Q: The target is an archaeal DUF3795 domain-containing protein: MAEAIAYCGLDCSKCDAFIATQTEDLERMEQIAERWTRELGAQFTAQDTVCGGCLSSRISGWCQRICLIRPCAEKRGVETCAHCSDYQCEKLERFLSDEPKAREYLEATKKSLLDTN

The starting nanobody, numbered sequentially along its chain, is: QVQLQESGGGLVQAGGSLRLSCAASGYTSSIYSVGWYRQAPGKEREFVAAINIYGSTNYADSVKGRFTISRDNAKNTVYLQMNSLKPEDTAVYYCAATSIFYIEKRYWGQGTQVTVSS

Predicted structure:
């Protein structure tokens, strides 16, 4: 749970889909899928809500189909967006403008990298 | 950052019609879907309708056949056409947008009052 930080600095431990997966809460997965289907205008099943975290091999249908950051980070082979040579790219900055804790995490990561080398 | 502004609320007699607008500004390319929610005094906020960037829609059972959600991409505006209004539709109506970057992140408007008198 404490190691559930995404490439973009998001804390996956606060995501409903991640929590439902970690607790094996099948009824919660059904409720999440219904909410996603309702609010996103697309069909999601309970299985689509299963997520082991951004860095895991099993990510939710939201992460697979909609996220723009994760596929970029994976293709570039970076450990986090703070490790990328294009750190603070436009898509990351759009995301971080609404997520100050994710920004704090990436800034701290970047500072730590500079301090060790 | 996305800002949403609702308009079009007001007082209307039962059986009447009203059209709400939700205008988006700022990083509007960060929006995946826009929905309408409503909250009556002493009740929880409830889902009304949503439309995604592909034009697919969903409605709460309580409004199906009476309400229609649509959008005008050129104006970055989503509309809620409300027909056959009932007193139980009285609520503050909020538009909300879901971020393309994070499913738990929503952008909320300030709300617009709809009051349906008998």
């Amino acid at each position: 749970m404490a190691e559930a930080i995404a490439y973009c600095g998001l804390d996956c431990s606060k995501c409903d889909a991640f929590i439902a997966t970690q607790t094996e809460d099948l009824e919660r997965m059904e409720q999440i899928a219904e909410r996603w289907t309702r609010e996103l205008g697309a069909q999601f099943t309970a299985q689509d809500t299963v997520c082991g975290g951004c860095l895991s091999s099993r990510i939710s249908g939201w992460c697979q189909r909609i996220c723009l950051i994760r596929p970029c980070a994976e293709k570039r082979g970076v450990e986090t967006c703070a490790h990328c040579s294009d750190y603070q790219c436009e898509k990351l900055e759009r995301f971080l403008s609404d997520e100050p804790k994710a920004r704090e995490y990436l800034e701290a990561t970047k500072k730590s990298l500079l301090d060790t080398n | 950052q996305v800002q949403l502004q609702e308009s079009g609320g007001g007082l209307v007699q039962a059986g009447g019609s009203l059209r709400l607008s939700c205008a988006a500004s700022g990083y509007t390319s960060s929006i995946y879907s826009v929905g309408w929610y409503r909250q009556a005094p002493g009740k929880e906020r409830e889902f009304v309708a949503a439309i995604n960037i592909y034009g697919s829609t969903n409605y709460a059972d309580s409004v199906k056949g009476r309400f229609t959600i649509s959008r005008d991409n050129a104006k970055n505006t989503v509309y809620l056409q409300m027909n056959s209004l009932k007193p139980e539709d009285t609520a503050v109506y909020y538009c909300a947008a879901t971020s393309i970057f994070y499913i738990e992140k929503r952008y909320w408007g300030q709300g617009t009052q709809v009051t349906v008198s008998s």

A: All structures and binding effects described here are computed predictions, not measurements.

Q: The first trial is F101L+R106N, both in the binder's CDR3. F101 lies against target L68, I69, K91, R94 and F95, while R106 forms a salt bridge with target E39, close to the like-charged R35. What happens?

A: The modelled interaction gets much weaker, with no reliable placement of the binder. Losing a broad aromatic surface or a charge pair could explain it, but the two replacements cannot be separated.

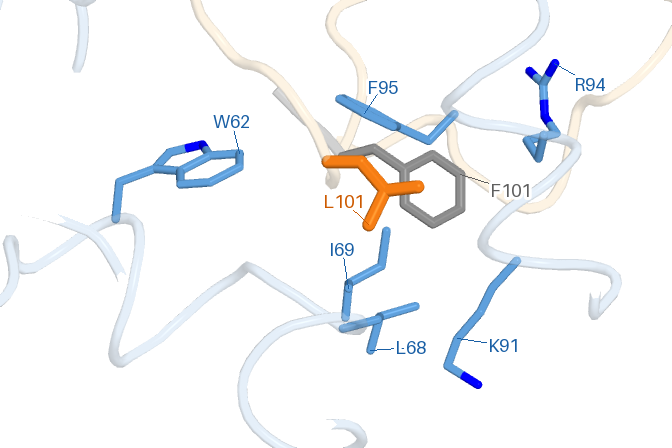
F101L near target L68, I69, R94 and F95, with the old side chain gray, the new one orange and target residues blue. The close-ups each come from a single predicted structure, whose polar contacts are dashed; the text counts only contacts that most of the models share.

Q: What about S30K+Y107R? S30, in CDR1, only grazes target R94. Y107, in CDR3, rests against target D98 and hydrogen-bonds to it.

A: The modelled interaction is far weaker, and the binding geometry is uncertain. Lysine may be repelled by R94, or arginine may be a poor substitute for the ring against D98.

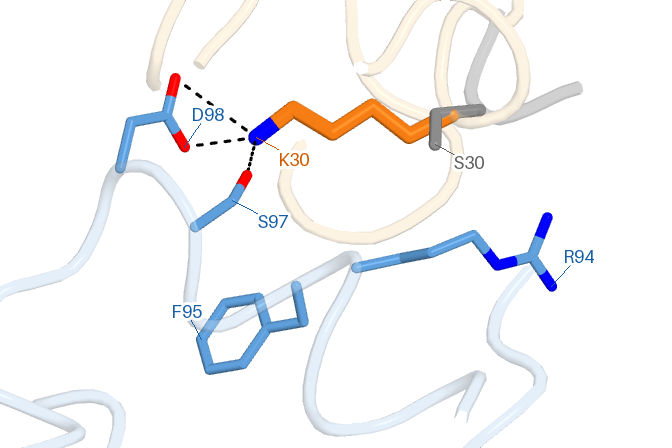
S30K near target R94, F95, S97 and D98.

Q: And F101I+E104I? F101 occupies the patch around target F95. E104, also in CDR3, touches target C15 and hydrogen-bonds to the backbone of D16, despite their shared negative charge.

A: This gives a much weaker modelled interaction and no trustworthy pose. Isoleucine offers neither a flat ring nor a side-chain hydrogen bond, so either replacement could be costly.

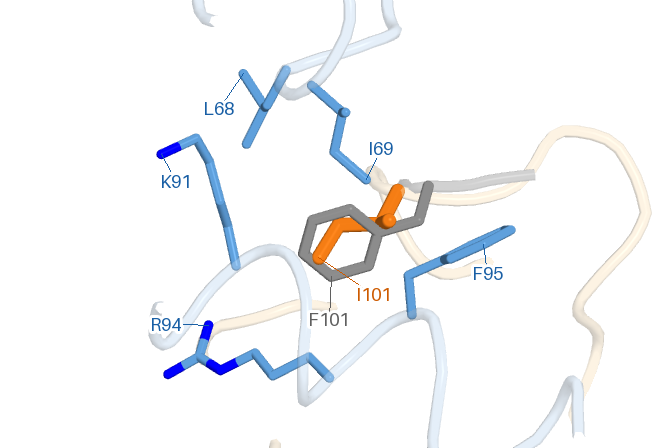
F101I near target L68, I69, K91, R94 and F95.

Q: How does K105R+Y107W fare? Both CDR3 residues lean on target D98, and Y107 also hydrogen-bonds to it.

A: The modelled interaction gets stronger, and this becomes the running best. R105 hydrogen-bonds to the backbone of target D98 and forms a salt bridge with E99, while W107 keeps the tyrosine's contacts. Arginine's branched, charged tip plausibly suits this acidic stretch, though tryptophan may also contribute.

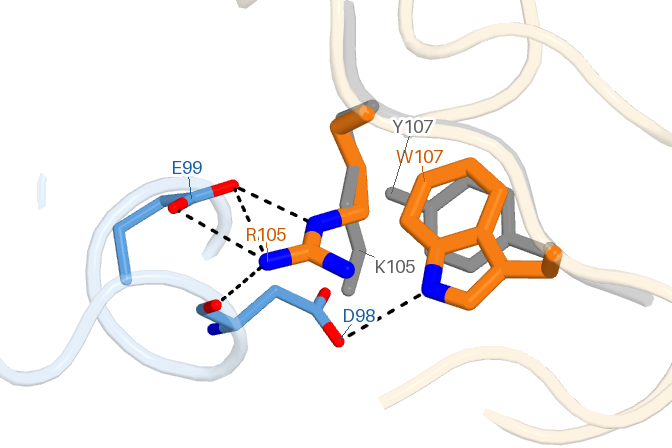
K105R+Y107W beside target D98 and E99.

Q: From that design, what does R105S do? The arginine links target D98 and E99.

A: It makes the modelled interaction much weaker. Serine hydrogen-bonds to E99, but the salt bridge and the D98 backbone bond disappear, and binder E104 loses its hold on target C15 and D16. Length and positive charge probably help seat this part of the loop.

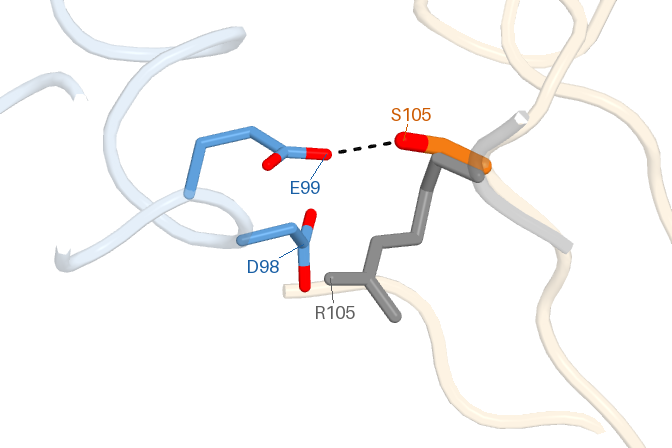
R105S beside target D98 and E99.

Q: Next is E104Y+W107Y. E104 contacts target C15 and the D16 backbone, and W107 engages target D98.

A: The modelled interaction weakens sharply. Y107 keeps the D98 contacts and Y104 still touches C15, but the D16 bond is gone. Elsewhere, binder Y27 leaves target R94 and binder Y32 reaches target W62. The missing bond may matter, though its effect is mixed with that of the smaller ring at 107.

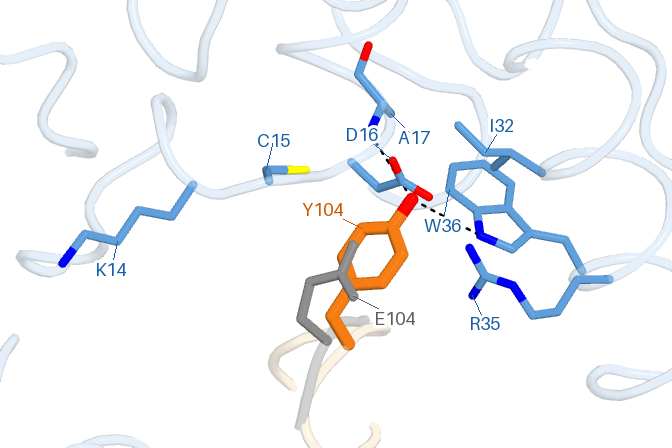
E104Y near target K14, C15, D16 and R35.

Q: What about F101N+E104S, at the ring beside target F95 and the glutamate bonded to target D16?

A: The result is a far weaker modelled interaction. N101 touches target L10, F95 and E99, abandoning L68, I69, K91 and R94, while S104 bonds to E99 instead. Binder Y27 and S29 also lose target R94. These smaller polar side chains appear to let the interface shift.

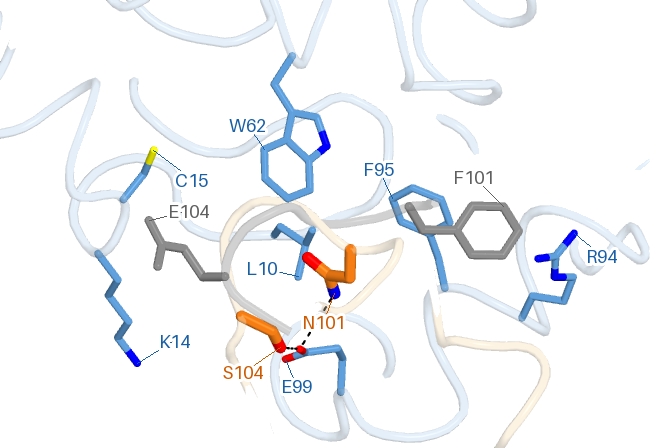
F101N+E104S near target L10, C15, F95 and E99.

Q: And Y32L+R105Y? Y32, in CDR1, covers target L40 and I66. R105 holds target D98 and E99.

A: The modelled interaction gets much weaker, and no dependable pose emerges. Tyrosine cannot form the salt bridge, and leucine may cover the hydrophobic surface less well. Either could be responsible.

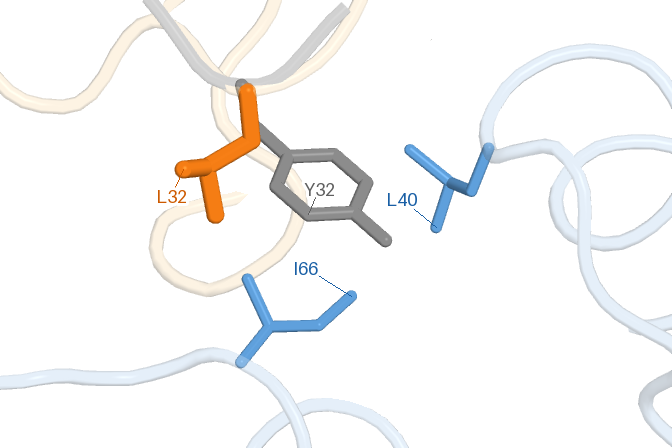
Y32L near target L40 and I66, with the variant laid onto the earlier design's pose.

Q: How about N58H+F101I? N58, in CDR2, hydrogen-bonds to the backbone of target T37 and R38, and F101 fills the patch around target F95.

A: The modelled interaction is much weaker, with the binder's position unresolved. F101I recurs from an earlier setback, which casts suspicion on it, but histidine may also fit those backbone bonds poorly.

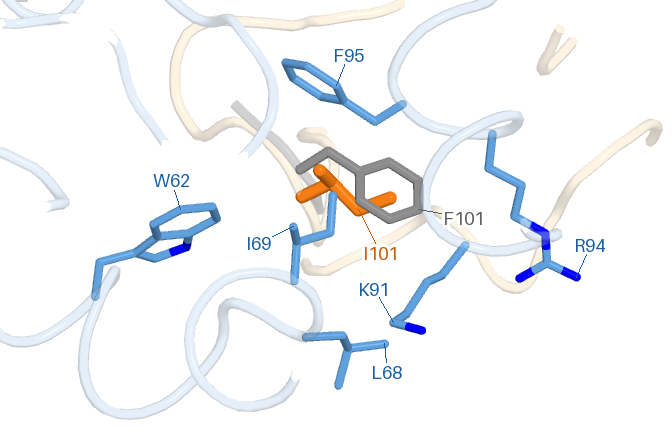
F101I near target W62, L68, I69, R94 and F95.

Q: What follows from Y102S+I103P in CDR3? Y102 touches target L10 and E99, and I103 nestles against target W36, L40 and W62.

A: A large weakening of the modelled interaction. S102 only brushes target L10 and W62, while P103 keeps both tryptophans but loses L40. Reduced contact or proline's constraint on the backbone could be the cause.

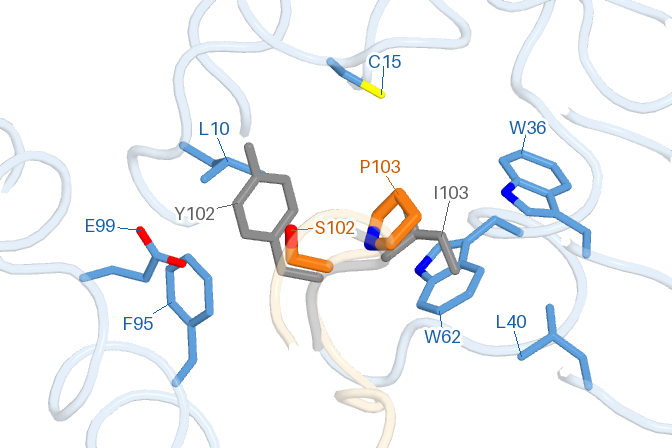
Y102S+I103P near target L10, W36, L40, W62 and E99.

Q: And F101L+E104N? The old residues meet the target's F95 patch and its C15 and D16, respectively.

A: The modelled interaction gets far weaker. L101 retains target R94 and F95 but loses L68, I69 and K91, and N104 merely skims C15, D16 and R35. Both seem too short to preserve the original contacts, although neither is tested alone.

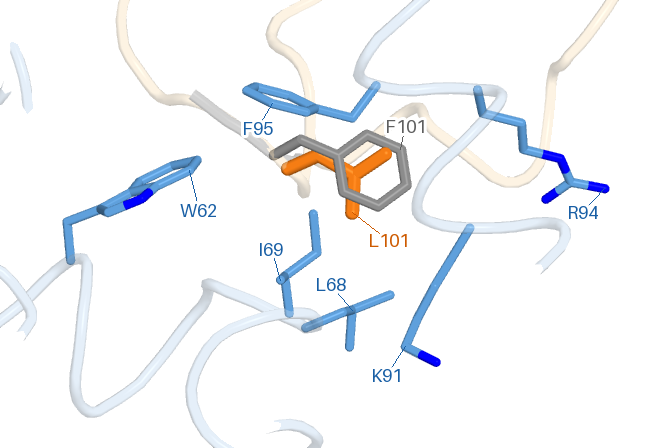
F101L near target L68, I69, K91, R94 and F95.

Q: What does N52I do? This CDR2 asparagine hydrogen-bonds to the backbone of target L40.

A: The modelled interaction gets weaker. Isoleucine touches L40 without the bond, and binder S56 and Q1 lose their contacts with target G41 and S97. An accessible backbone group probably favors a polar partner, even on a hydrophobic residue.

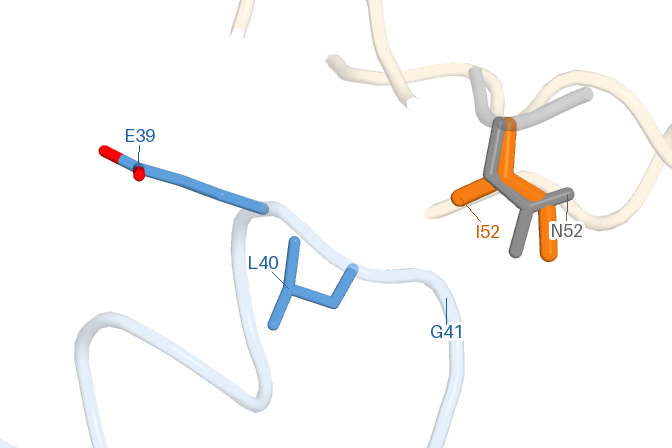
N52I near target E39, L40 and G41.

Q: What about I100L, where the CDR3 isoleucine rests against target L68?

A: The modelled interaction gets stronger, making this the running best. L100 keeps that contact and adds a backbone-to-backbone hydrogen bond with L68. Binder Y32 gains a bond to the target L40 backbone, although binder I103 loses L40. Moving the side-chain branch away from the backbone may let the loop settle more favorably.

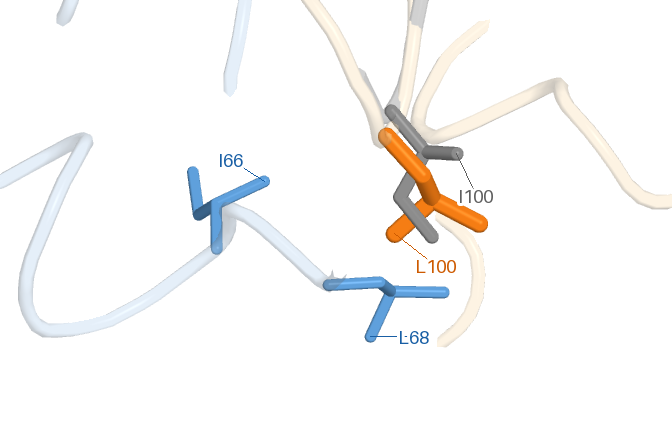
I100L near target I66 and L68.

Q: With L100 in place, how does R105K+W107Y fare? Both old residues engage target D98, and R105 also pairs with E99.

A: Restoring the starting residues makes the modelled interaction much weaker. Both still touch D98, and Y107 bonds to it, but lysine makes neither the backbone bond nor the salt bridge. Binder L100 also loses its bond to target L68. Positive charge alone seems insufficient at 105, though the ring change may share the blame.

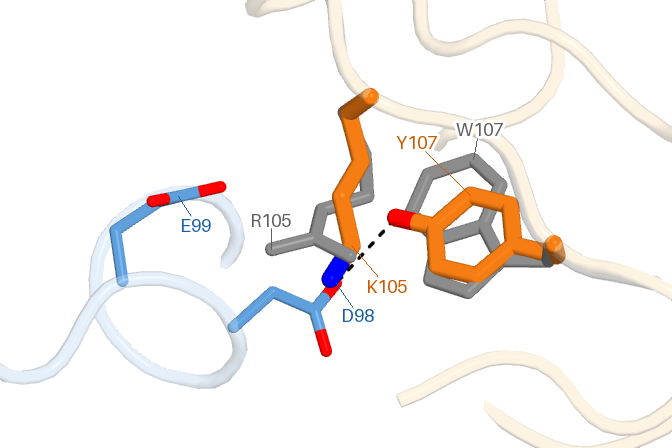
R105K+W107Y beside target D98 and E99.

Q: And Y32W? The tyrosine covers target L40 and I66 and bonds to the L40 backbone.

A: The modelled interaction weakens greatly. Tryptophan keeps those contacts, and others appear elsewhere, but the bond between binder L100 and target L68 is lost. The larger ring may displace CDR3, though the contacts do not fully explain so large a change.

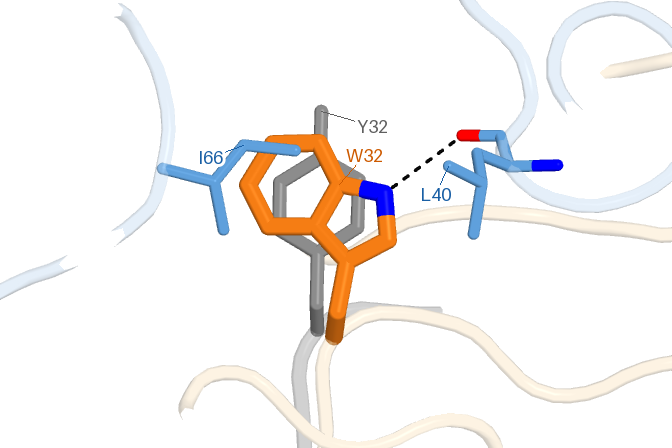
Y32W near target L40 and I66.

Q: What happens with Y102G+W107Y? Y102 lies against target L10 and E99, and W107 against target D98.

A: The modelled interaction becomes far weaker, with no credible pose. Glycine removes the side chain and may loosen the loop, but the return to Y107 could contribute too.

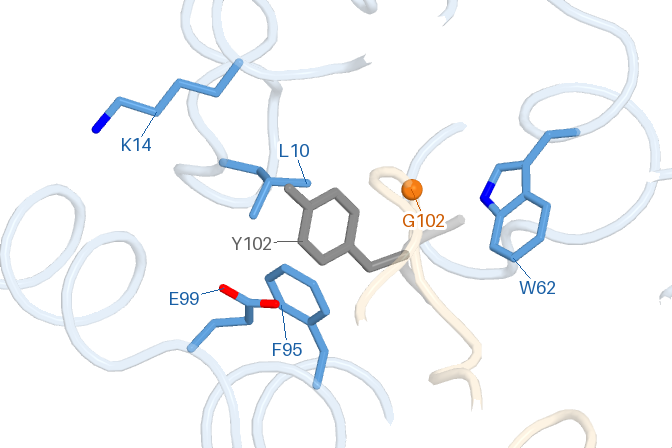
Y102G near target L10, W62, F95 and E99.

Q: What about R106Y? The arginine forms a salt bridge with target E39 while sitting near the positive R35.

A: The modelled interaction gets weaker. Tyrosine lies against E39 and hydrogen-bonds to it, and binder N58 settles against target R38. In this setting, relieving the repulsion apparently does not repay the lost salt bridge.

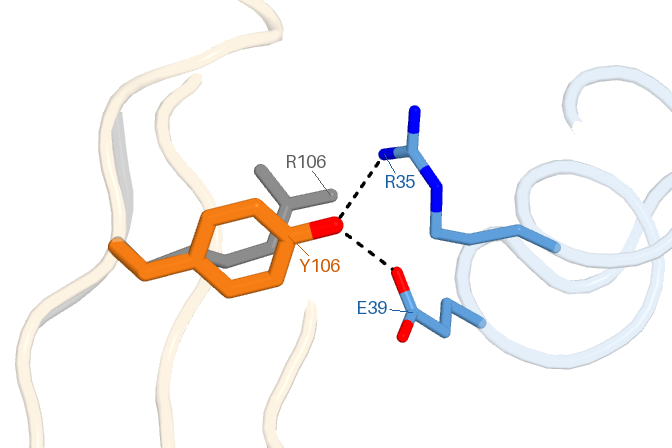
R106Y near target R35 and E39.

Q: And Y102N+R106Y? In the running best, Y102 touches target L10 and E99, and R106 sits between target R35 and E39.

A: The modelled interaction gets stronger, and both replacements are kept. N102 retains L10 and hydrogen-bonds to E99. Y106 now bonds to both R35 and E39, and binder F47 gains contact with E39. Since R106Y alone weakens the prediction, Y102N makes the difference in its presence, perhaps by letting the loop reposition. Its effect without Y106 is unknown.

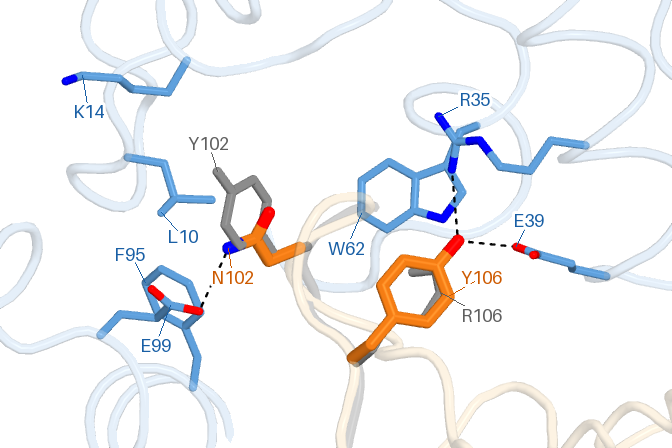
Y102N+R106Y near target L10, R35, E39 and E99.

Q: Which design is best overall?

A: The one carrying I100L+Y102N+K105R+R106Y+Y107W, with a confidently predicted interface and a modelled interaction much stronger than at the start: QVQLQESGGGLVQAGGSLRLSCAASGYTSSIYSVGWYRQAPGKEREFVAAINIYGSTNYADSVKGRFTISRDNAKNTVYLQMNSLKPEDTAVYYCAATSLFNIERYWWGQGTQVTVSS

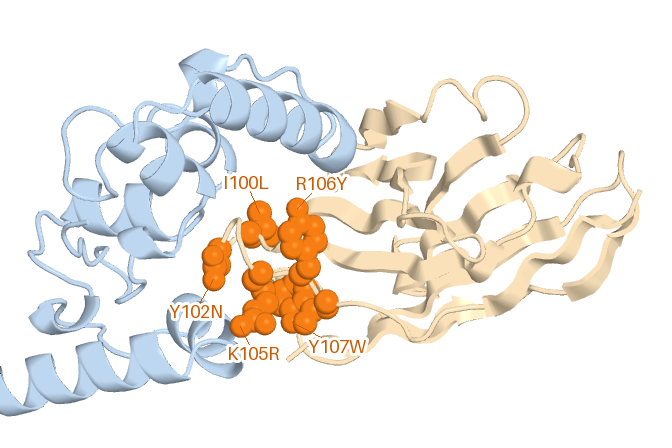
The final complex, with the target pale blue, the binder pale orange and side chains that differ from the start as orange spheres.

Q: What does this target want from a binder?

A: The predictions favor a CDR3 that combines hydrophobic fit with well-placed hydrogen bonds. Binder L100 meets target L68, F101 spans the patch around F95, and I103 lies against W36 and W62. The target's acidic D98 and E99 suit arginine at 105, accompanied by tryptophan at 107. Asparagine at 102, bonding to E99, is favored together with tyrosine at 106, bridging R35 and E39. Binder E104 reaches the target's D16 backbone, while Y32, N52 and N58 bond to its backbone around T37 to L40.

The predictions disfavor serine at 105, a hydrophobic replacement at 52, a larger ring at 32, and tyrosine at 106 without its partner at 102. They also favor keeping F101 and E104, and avoiding serine or glycine at 102, though that evidence comes only from paired replacements.